# Designing a nanobody against ribosomal protein uS8c

The target is the small ribosomal subunit protein uS8c from Colocasia esculenta.

Target sequence: MVRVSVLNDALKSMYNAEKRGKRQVLIRPSSKVIIKFLLVMQKHGYIGEFEYVDDHRAGKIVVELNGRLNKCGVISPRFDVGVKDIESWTERLLPSRQFGYIVLTTSAGIMDHEEARRKNVGGKVLGFFY

Starting nanobody, numbered sequentially along the chain: EVQLVESGGGLVQPGGSLRLSCAASGYTSNIFIMGWYRQAPGKGREFVAAILDNGNTYYADSVKGRFTISRDNSKNTVYLQMNSLRAEDTAVYYCAALVTGYDVDWYWGQGTQVTVSS

Here is the predicted structure of the unmutated complex.
Amino acid sequence: MVRVSVLNDALKSMYNAEKRGKRQVLIRPSSKVIIKFLLVMQKHGYIGEFEYVDDHRAGKIVVELNGRLNKCGVISPRFDVGVKDIESWTERLLPSRQFGYIVLTTSAGIMDHEEARRKNVGGKVLGFFY
Amino acid sequence: EVQLVESGGGLVQPGGSLRLSCAASGYTSNIFIMGWYRQAPGKGREFVAAILDNGNTYYADSVKGRFTISRDNSKNTVYLQMNSLRAEDTAVYYCAALVTGYDVDWYWGQGTQVTVSS
Repeated sequence: MVRVSVLNDALKSMYNAEKRGKRQVLIRPSSKVIIKFLLVMQKHGYIGEFEYVDDHRAGKIVVELNGRLNKCGVISPRFDVGVKDIESWTERLLPSRQFGYIVLTTSAGIMDHEEARRKNVGGKVLGFFY
Repeated sequence: EVQLVESGGGLVQPGGSLRLSCAASGYTSNIFIMGWYRQAPGKGREFVAAILDNGNTYYADSVKGRFTISRDNSKNTVYLQMNSLRAEDTAVYYCAALVTGYDVDWYWGQGTQVTVSS
């Protein structure tokens, strides 16, 4: 069996729940990377509120869905992307220049591609949503 | 909507070479990334090499300098030239493609066995 990242499982669960019209989705286990990814999605209005629930194990996250999420996914491996490469990745991965975000892990933290450009930092691609 | 078929696996002695091929068919115009991943018994699937549609290549540290990924640009076929093979290279090698456009999703081949043994 291929070991699947917990982030990939979380994003698949969110996509499947949104596609089915669910108002909430349960993500387990939680992780710092998942929470930071969710914060980027929430900042741009693609999900509603979410809440960490301590289950005395790896934790759970309940996420409110608002019908705005069309797709999300992980890019594996986490390819290195320099600041000058960000535009080409957005052109190939996102449906348009005005919609969607690539999420990067950088030396300055986990952020969307627009913030990475503003801060003039590159990083590694985690995934995308739109 | 994309089908990937690997070939070229086999049994080879340490230090030997193999060339893997992966042919993509179906709706192939939106392939952004093609690459190779491998899985040894009892282990997770690990990245080996990838080539993007602009020709940029990427390699796992464990294979740099020994493996070369290439692509026939007009035929949607990707190759993995594996030189200086070692016992730790023994695995099932899977071709994978990230297809973009209307929906973004990964497609996987069925795998081809590579065994490096004396």

All structures and effects described here come from computational prediction, not from measurement.

## Trial 1

Problem: What happens when F32E puts an acid in the binder's CDR1?

Solution: Predicted affinity decreases sharply. Phe32 rests against Trp89 and Arg92 in a target helix, whereas the Glu32 variant cannot be placed reliably on the target. Glutamate might seem a good partner for arginine, but this spot probably needs nonpolar surface. The starting nanobody remains the working design.

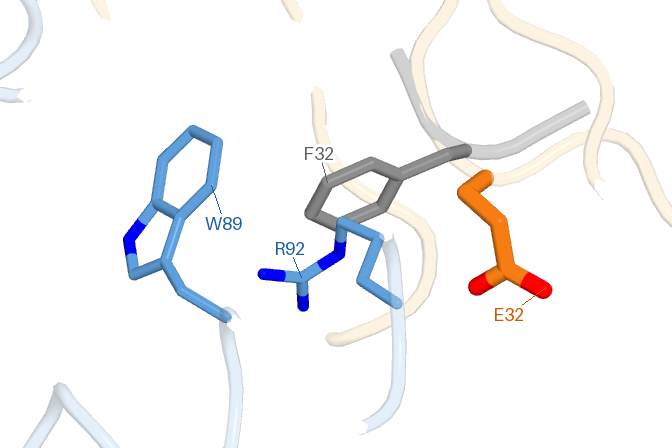
F32E beside the target's Trp89 and Arg92, with the old side chain in gray, the new one in orange and target residues in blue. These views use one predicted model apiece and draw its polar contacts as dashes; the discussion ignores those that don't recur across predictions.

## Trial 2

Problem: How does the binder's CDR3 respond to V104P?

Solution: Computed binding goes down. Val104 hydrogen bonds through its backbone to the target's Lys71 and lies against Leu93, Phe128 and Tyr130. Proline keeps the bond and both aromatic partners but trades Leu93 for packing on Lys71. The binder's Gln39 also loses its hydrogen bond to the backbone of the target's Met1. The rigid ring may fit this hydrophobic patch less well, and valine stays.

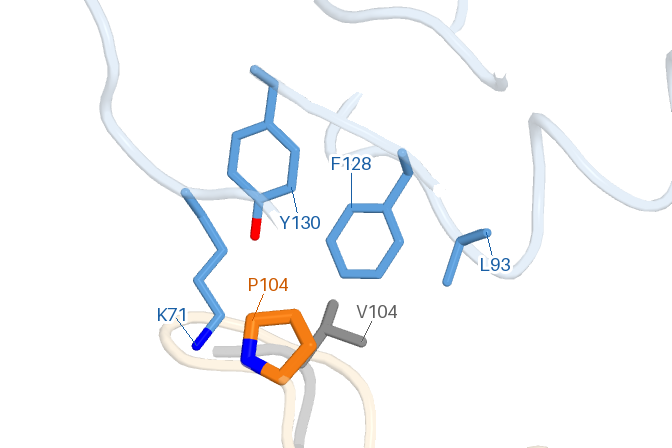
V104P with the target's Lys71, Leu93, Phe128 and Tyr130.

## Trial 3

Problem: Y58Q replaces an aromatic ring in CDR2 with an amide. What follows?

Solution: Predicted affinity increases. Tyr58 touches the target's Phe79, while Gln58 reaches both Phe79 and Pro77 in the same loop. The binder's Ala50 gains contact with the target's Pro77 as its Tyr37 loses it, and its Trp106 settles against the target's Ser76. A slimmer, more flexible side chain may let this loop nestle closer. Y58Q enters the working design.

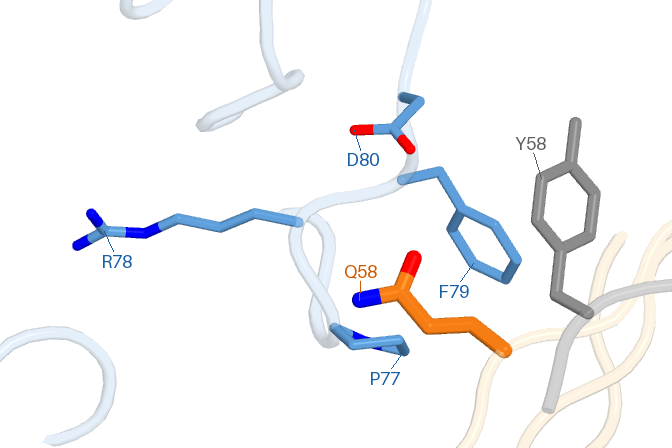
Y58Q next to the target's Pro77, Arg78, Phe79 and Asp80.

## Trial 4

Problem: What comes of A50R/D53Q/Q58N/W106I, spread over CDR2 and CDR3?

Solution: Computed binding goes down steeply, and no dependable complex emerges. In the working design, Ala50 and Gln58 meet the target's Pro77 and Phe79, and Asp53 forms a salt bridge with its Arg92. The binder's Trp106 hydrogen bonds to the target's Val74 backbone and covers Ile75 and Ser76. Crowding at position 50, the lost charge or the lost indole could each matter, but they cannot be separated. All four swaps are dropped.

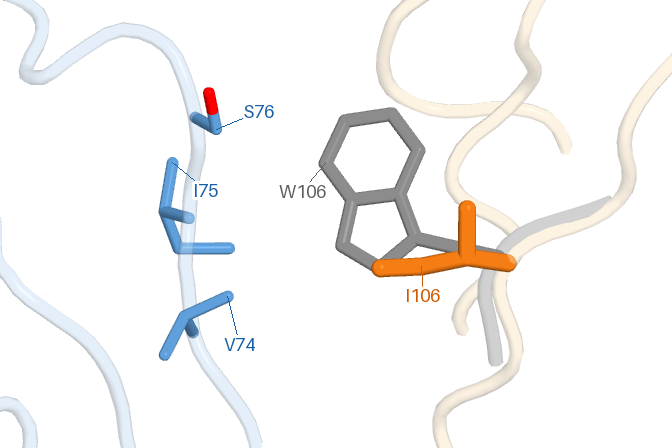
W106I, with the variant overlaid on the earlier design's pose, near the target's Val74, Ile75 and Ser76.

## Trial 5

Problem: What does the hydrophobic swap D53I do in CDR2?

Solution: It lowers predicted affinity. Asp53 pairs its negative charge with the target's Arg92, which isoleucine only grazes. The binder's Ala50 and Gln58 also slip off the target's Pro77. The missing salt bridge is a likely cause, since a hydrocarbon cannot balance arginine's charge. The working design keeps Asp53.

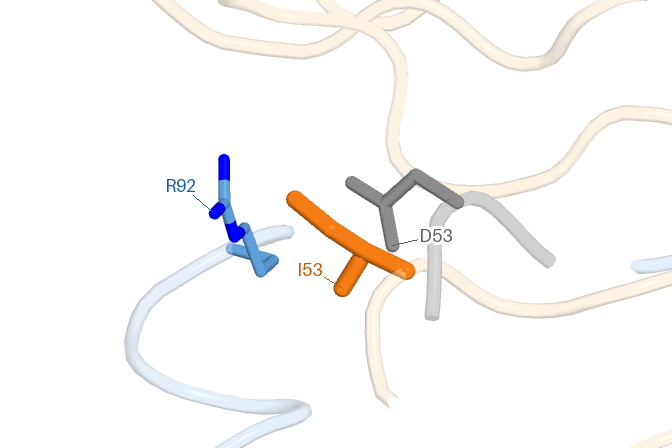
D53I and the target's Arg92.

## Trial 6

Problem: How does the design fare with Y102D in CDR3?

Solution: Computed binding holds about level. Tyrosine and aspartate alike merely brush the target's Tyr130, so position 102 seems peripheral enough to accept very different chemistry. The binder's Phe32 picks up a contact with the target's Leu93, to no evident benefit. The swap is not adopted.

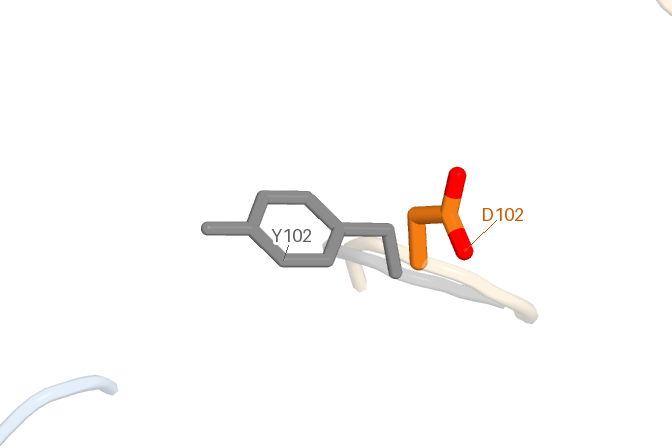
Y102D, with no target residue near enough to be drawn.

## Trial 7

Problem: I31L/F32I/D53T/W106F alters all three CDRs. What is the result?

Solution: There is a large decrease in predicted affinity, and the model finds no trustworthy arrangement of the pair. Ile31 only skims the target's Arg92, but the other positions hold more. Phe32 lies on the target's Trp89 and Arg92, Asp53 supplies the salt bridge, and Trp106 bonds to the target's Val74 backbone. Threonine lacks the charge, and phenylalanine lacks tryptophan's hydrogen bond donor. No single swap can be blamed, and none is kept.

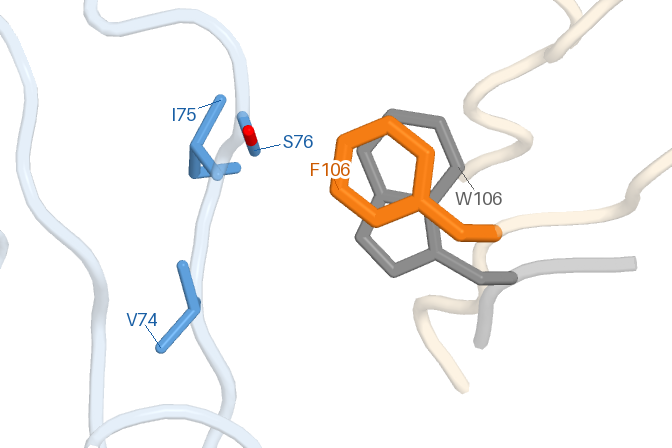
W106F by the target's Val74, Ile75 and Ser76.

## Trial 8

Problem: What is the combined effect of I33V/I51V/L52T/T100V, again across all three CDRs?

Solution: Computed binding goes down a long way. The binder's Val33 still meets the target's Phe79, Thr52 still meets Phe79 and Trp89, and position 51 goes from no steady contact to a faint one with Phe79.

Thr100 hydrogen bonds to the target's Arg92 backbone, while valine, similar in shape but without a hydroxyl, instead leans on Leu93. The binder's Trp106 loses its bond to the target's Val74 as well. These lost bonds may explain the drop, though smaller side chains at 33 and 52 could contribute. The set is discarded.

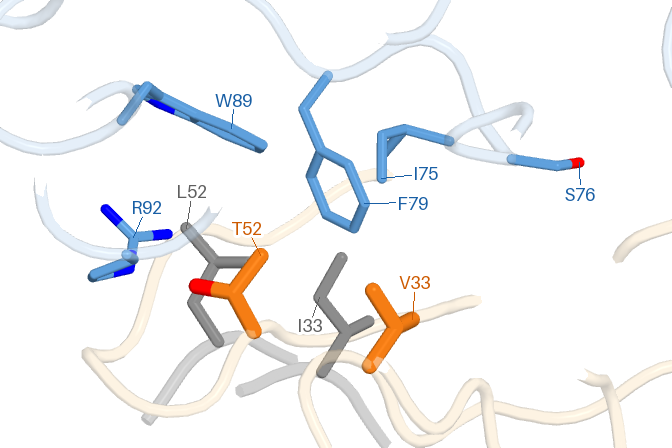
L52T and I33V among the target's Ile75, Ser76, Phe79, Trp89 and Arg92.

## Trial 9

Problem: D103S removes a negative charge from CDR3. How does the prediction respond?

Solution: Predicted affinity is essentially unchanged. Asp103 makes a salt bridge with the target's Lys71, whereas serine just skirts Tyr130. Salt bridges differ in value, and this one may gain little over leaving both charges in water. Asp103 stays for now.

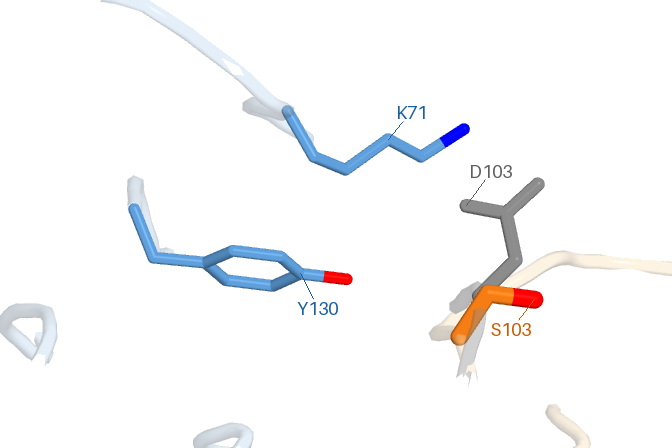
D103S near the target's Lys71 and Tyr130.

## Trial 10

Problem: Where does I33M/L98I/T100N/V104F, in CDR1 and CDR3, take the design?

Solution: Down goes computed binding, by a wide margin, leaving no credible bound structure. In the working design, Ile33 sits on the target's Phe79, and Leu98 lightly touches its Ile75 and Leu93. Thr100 bonds to the target's Arg92 backbone, and Val104 fits against its Phe128 and Tyr130. Phenylalanine may be too bulky there, or asparagine may misplace the hydrogen bond, but neither is tested alone. The working design stands.

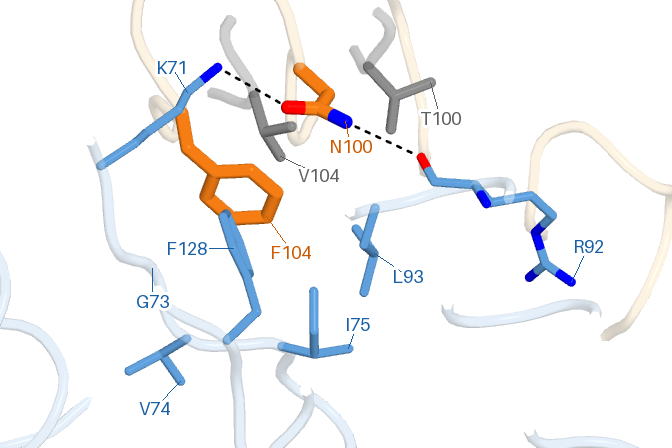
V104F and T100N with the target's Lys71, Gly73, Val74, Ile75, Arg92, Leu93 and Phe128.

## Trial 11

Problem: I33L moves a side-chain branch in CDR1. What does that do?

Solution: Computed binding goes up. Both isomers rest on the target's Phe79, so the direct contact does not explain the gain. Elsewhere, the binder's Thr100 gains packing on the target's Leu93 and its Asp103 a hydrogen bond to the target's Tyr130, while its Trp106 leaves the target's Ser76. Leucine's shape may allow CDR3 to seat a little differently. I33L joins Y58Q in the working design.

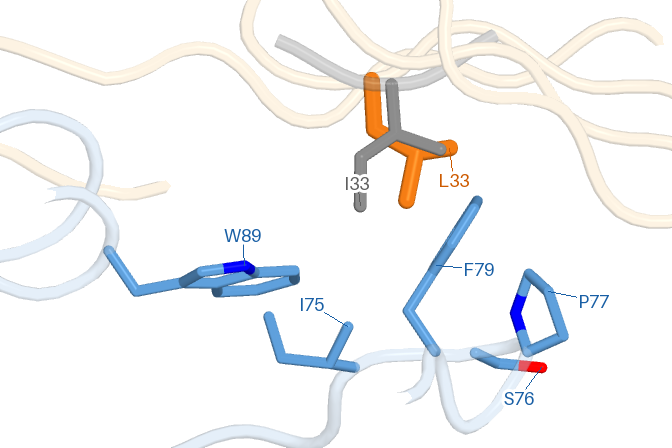
I33L with the target's Ile75, Ser76, Pro77, Phe79 and Trp89.

## Trial 12

Problem: What happens with D53S, a small polar swap in CDR2?

Solution: Predicted affinity decreases greatly. The salt bridge to the target's Arg92 becomes a hydrogen bond, and the binder shifts position. Its Ala50 and Gln58 leave the target's Pro77, and its Val104 loses a backbone bond to the target's Tyr130. New contacts form, with the binder's Tyr37, Gln58 and Thr100 meeting the target's Pro77, Asp80 backbone and Arg92 respectively, but they apparently do not compensate. A neutral hydrogen bond seems a poor substitute for the charge pair, and Asp53 remains.

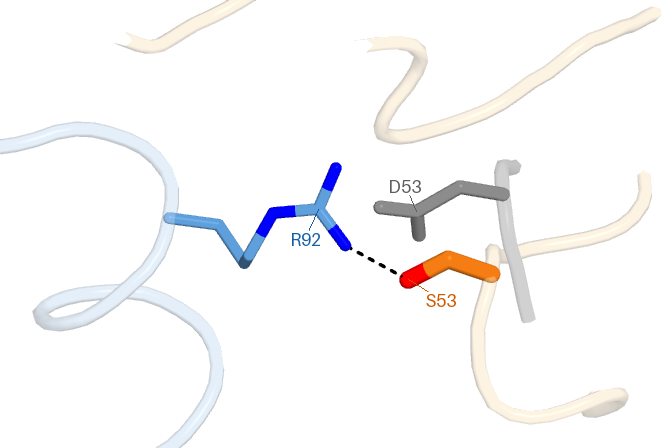
D53S alongside the target's Arg92.

## Trial 13

Problem: What does F32E do in CDR1 now that Y58Q and I33L are present?

Solution: Once more, computed binding goes down heavily. Phe32 now covers the target's Leu93 as well as Trp89 and Arg92, and with glutamate the model cannot settle on a complex. The repeat suggests that this largely nonpolar patch resists a charged partner in either background. Phe32 is retained.

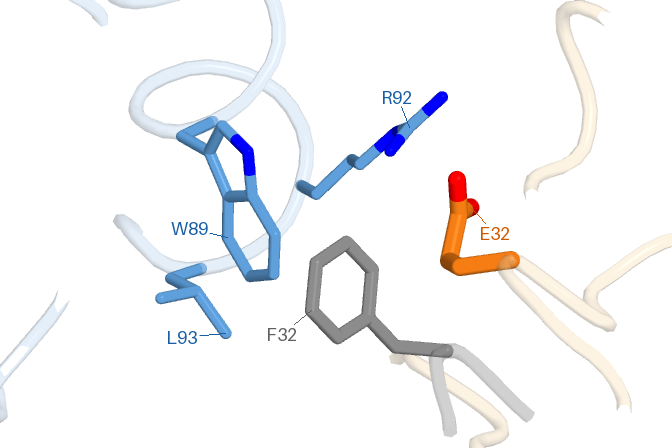
F32E facing the target's Trp89, Arg92 and Leu93.

## Trial 14

Problem: N54Q lengthens a CDR2 side chain by one carbon. What comes of it?

Solution: Predicted affinity stays about where it is. Asn54 hardly reaches the target's Arg92, while Gln54 both lies against it and hydrogen bonds to it. The extra contact brings no clear gain, perhaps because ordering a flexible side chain has its own cost. The swap is left out.

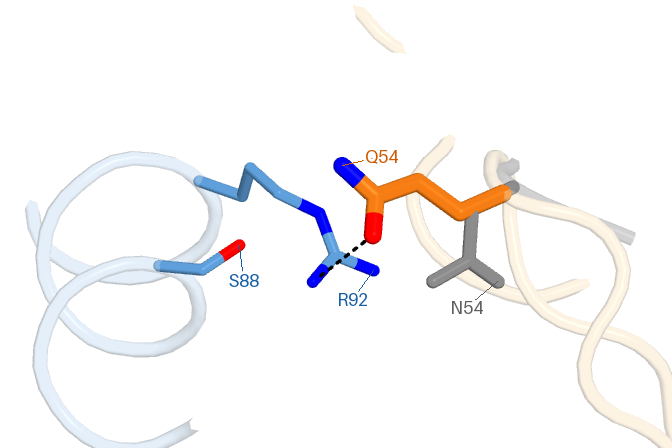
N54Q near the target's Ser88 and Arg92.

## Trial 15

Problem: How do the CDR2 and CDR3 swaps N54T/N56Q/Y102D/D103S fare together?

Solution: Together they increase predicted affinity. The binder's Gln56 packs against the target's Phe79, which Asn56 only grazes. Positions 54 and 102 remain in faint contact with the target's Arg92 and Pro95, respectively. Ser103 gives up aspartate's salt bridge to the target's Lys71 and hydrogen bond to Tyr130, and just brushes Pro95 and Tyr130.

Y102D and D103S each make little difference alone on an earlier design, so fuller coverage of Phe79 is a plausible explanation, but no trial isolates it. All four swaps enter the working design.

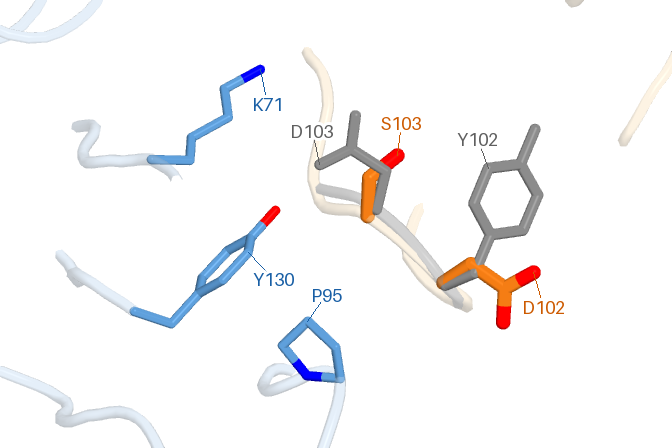
D103S and Y102D with the target's Lys71, Pro95 and Tyr130.

## Trial 16

Problem: What if F32L makes this CDR1 position aliphatic?

Solution: Computed binding barely moves. Leucine keeps phenylalanine's contacts with the target's Arg92 and Leu93 but loses Trp89, while the binder's Leu98 gains packing on the target's Ile75. Set beside the glutamate results, this suggests that nonpolar bulk matters more here than an aromatic ring. The working design continues with Phe32.

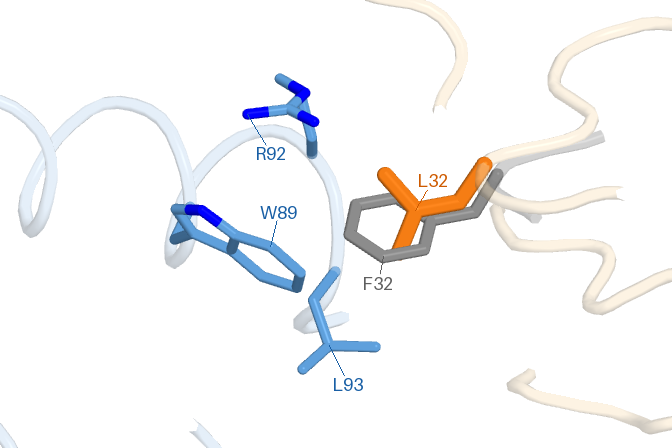
F32L with the target's Trp89, Arg92 and Leu93.

## Trial 17

Problem: D53G removes a CDR2 side chain altogether. What is the effect?

Solution: Predicted affinity decreases. The salt bridge to the target's Arg92 disappears, and glycine makes no lasting contact. Isoleucine, serine and glycine all lack the charge and all fall short of aspartate, which points to the charge pair as the useful feature. Serine's larger penalty may reflect its shifted pose. Asp53 is kept.

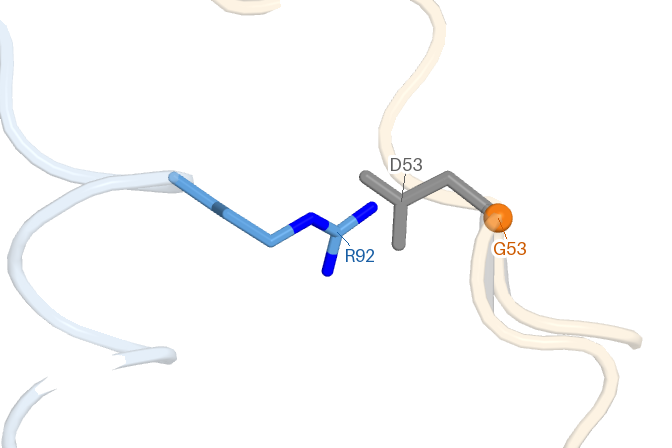
D53G opposite the target's Arg92.

## The final design

The best design overall is the one from trial 15, carrying I33L/N54T/N56Q/Y58Q/Y102D/D103S. Its computed binding is far above that of the starting nanobody, and its interface is predicted with confidence.

Final sequence: EVQLVESGGGLVQPGGSLRLSCAASGYTSNIFLMGWYRQAPGKGREFVAAILDTGQTQYADSVKGRFTISRDNSKNTVYLQMNSLRAEDTAVYYCAALVTGDSVDWYWGQGTQVTVSS

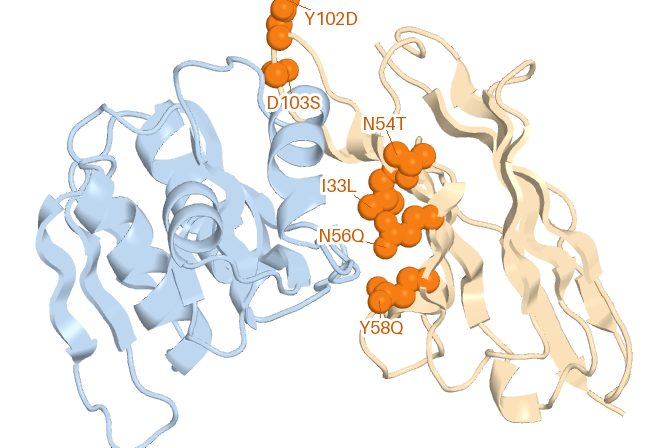
The whole final complex, with the target in pale blue, the binder in pale orange and the side chains that differ from the start as orange spheres.

## What this target wants from a binder

At the target helix bearing Trp89, Arg92 and Leu93, the predictions favor a large nonpolar side chain at binder position 32, either phenylalanine or leucine, and aspartate at 53 to pair with Arg92. Around the target's Pro77 and Phe79, they favor Leu33 and Gln58, accompanied in the final model by Ala50, Leu52 and Gln56.

In CDR3, they favor compact, hydrophobic Val104 against the target's Leu93, Phe128 and Tyr130. The binder's Thr100 and Trp106 hydrogen bond to the target's backbone at Arg92 and Val74 and look worth preserving, although they are only ever changed in groups. The framework residues Tyr37, Arg45, Phe47 and Trp108 also touch the target but go untested.

Binder positions 54, 102 and 103 appear tolerant, and the salt bridge from 103 seems dispensable, with the binder's Asp105 pairing with the target's Lys71 in the final model. The predictions argue against glutamate at 32, proline at 104, loss of the charge at 53, and changing several central contacts at once.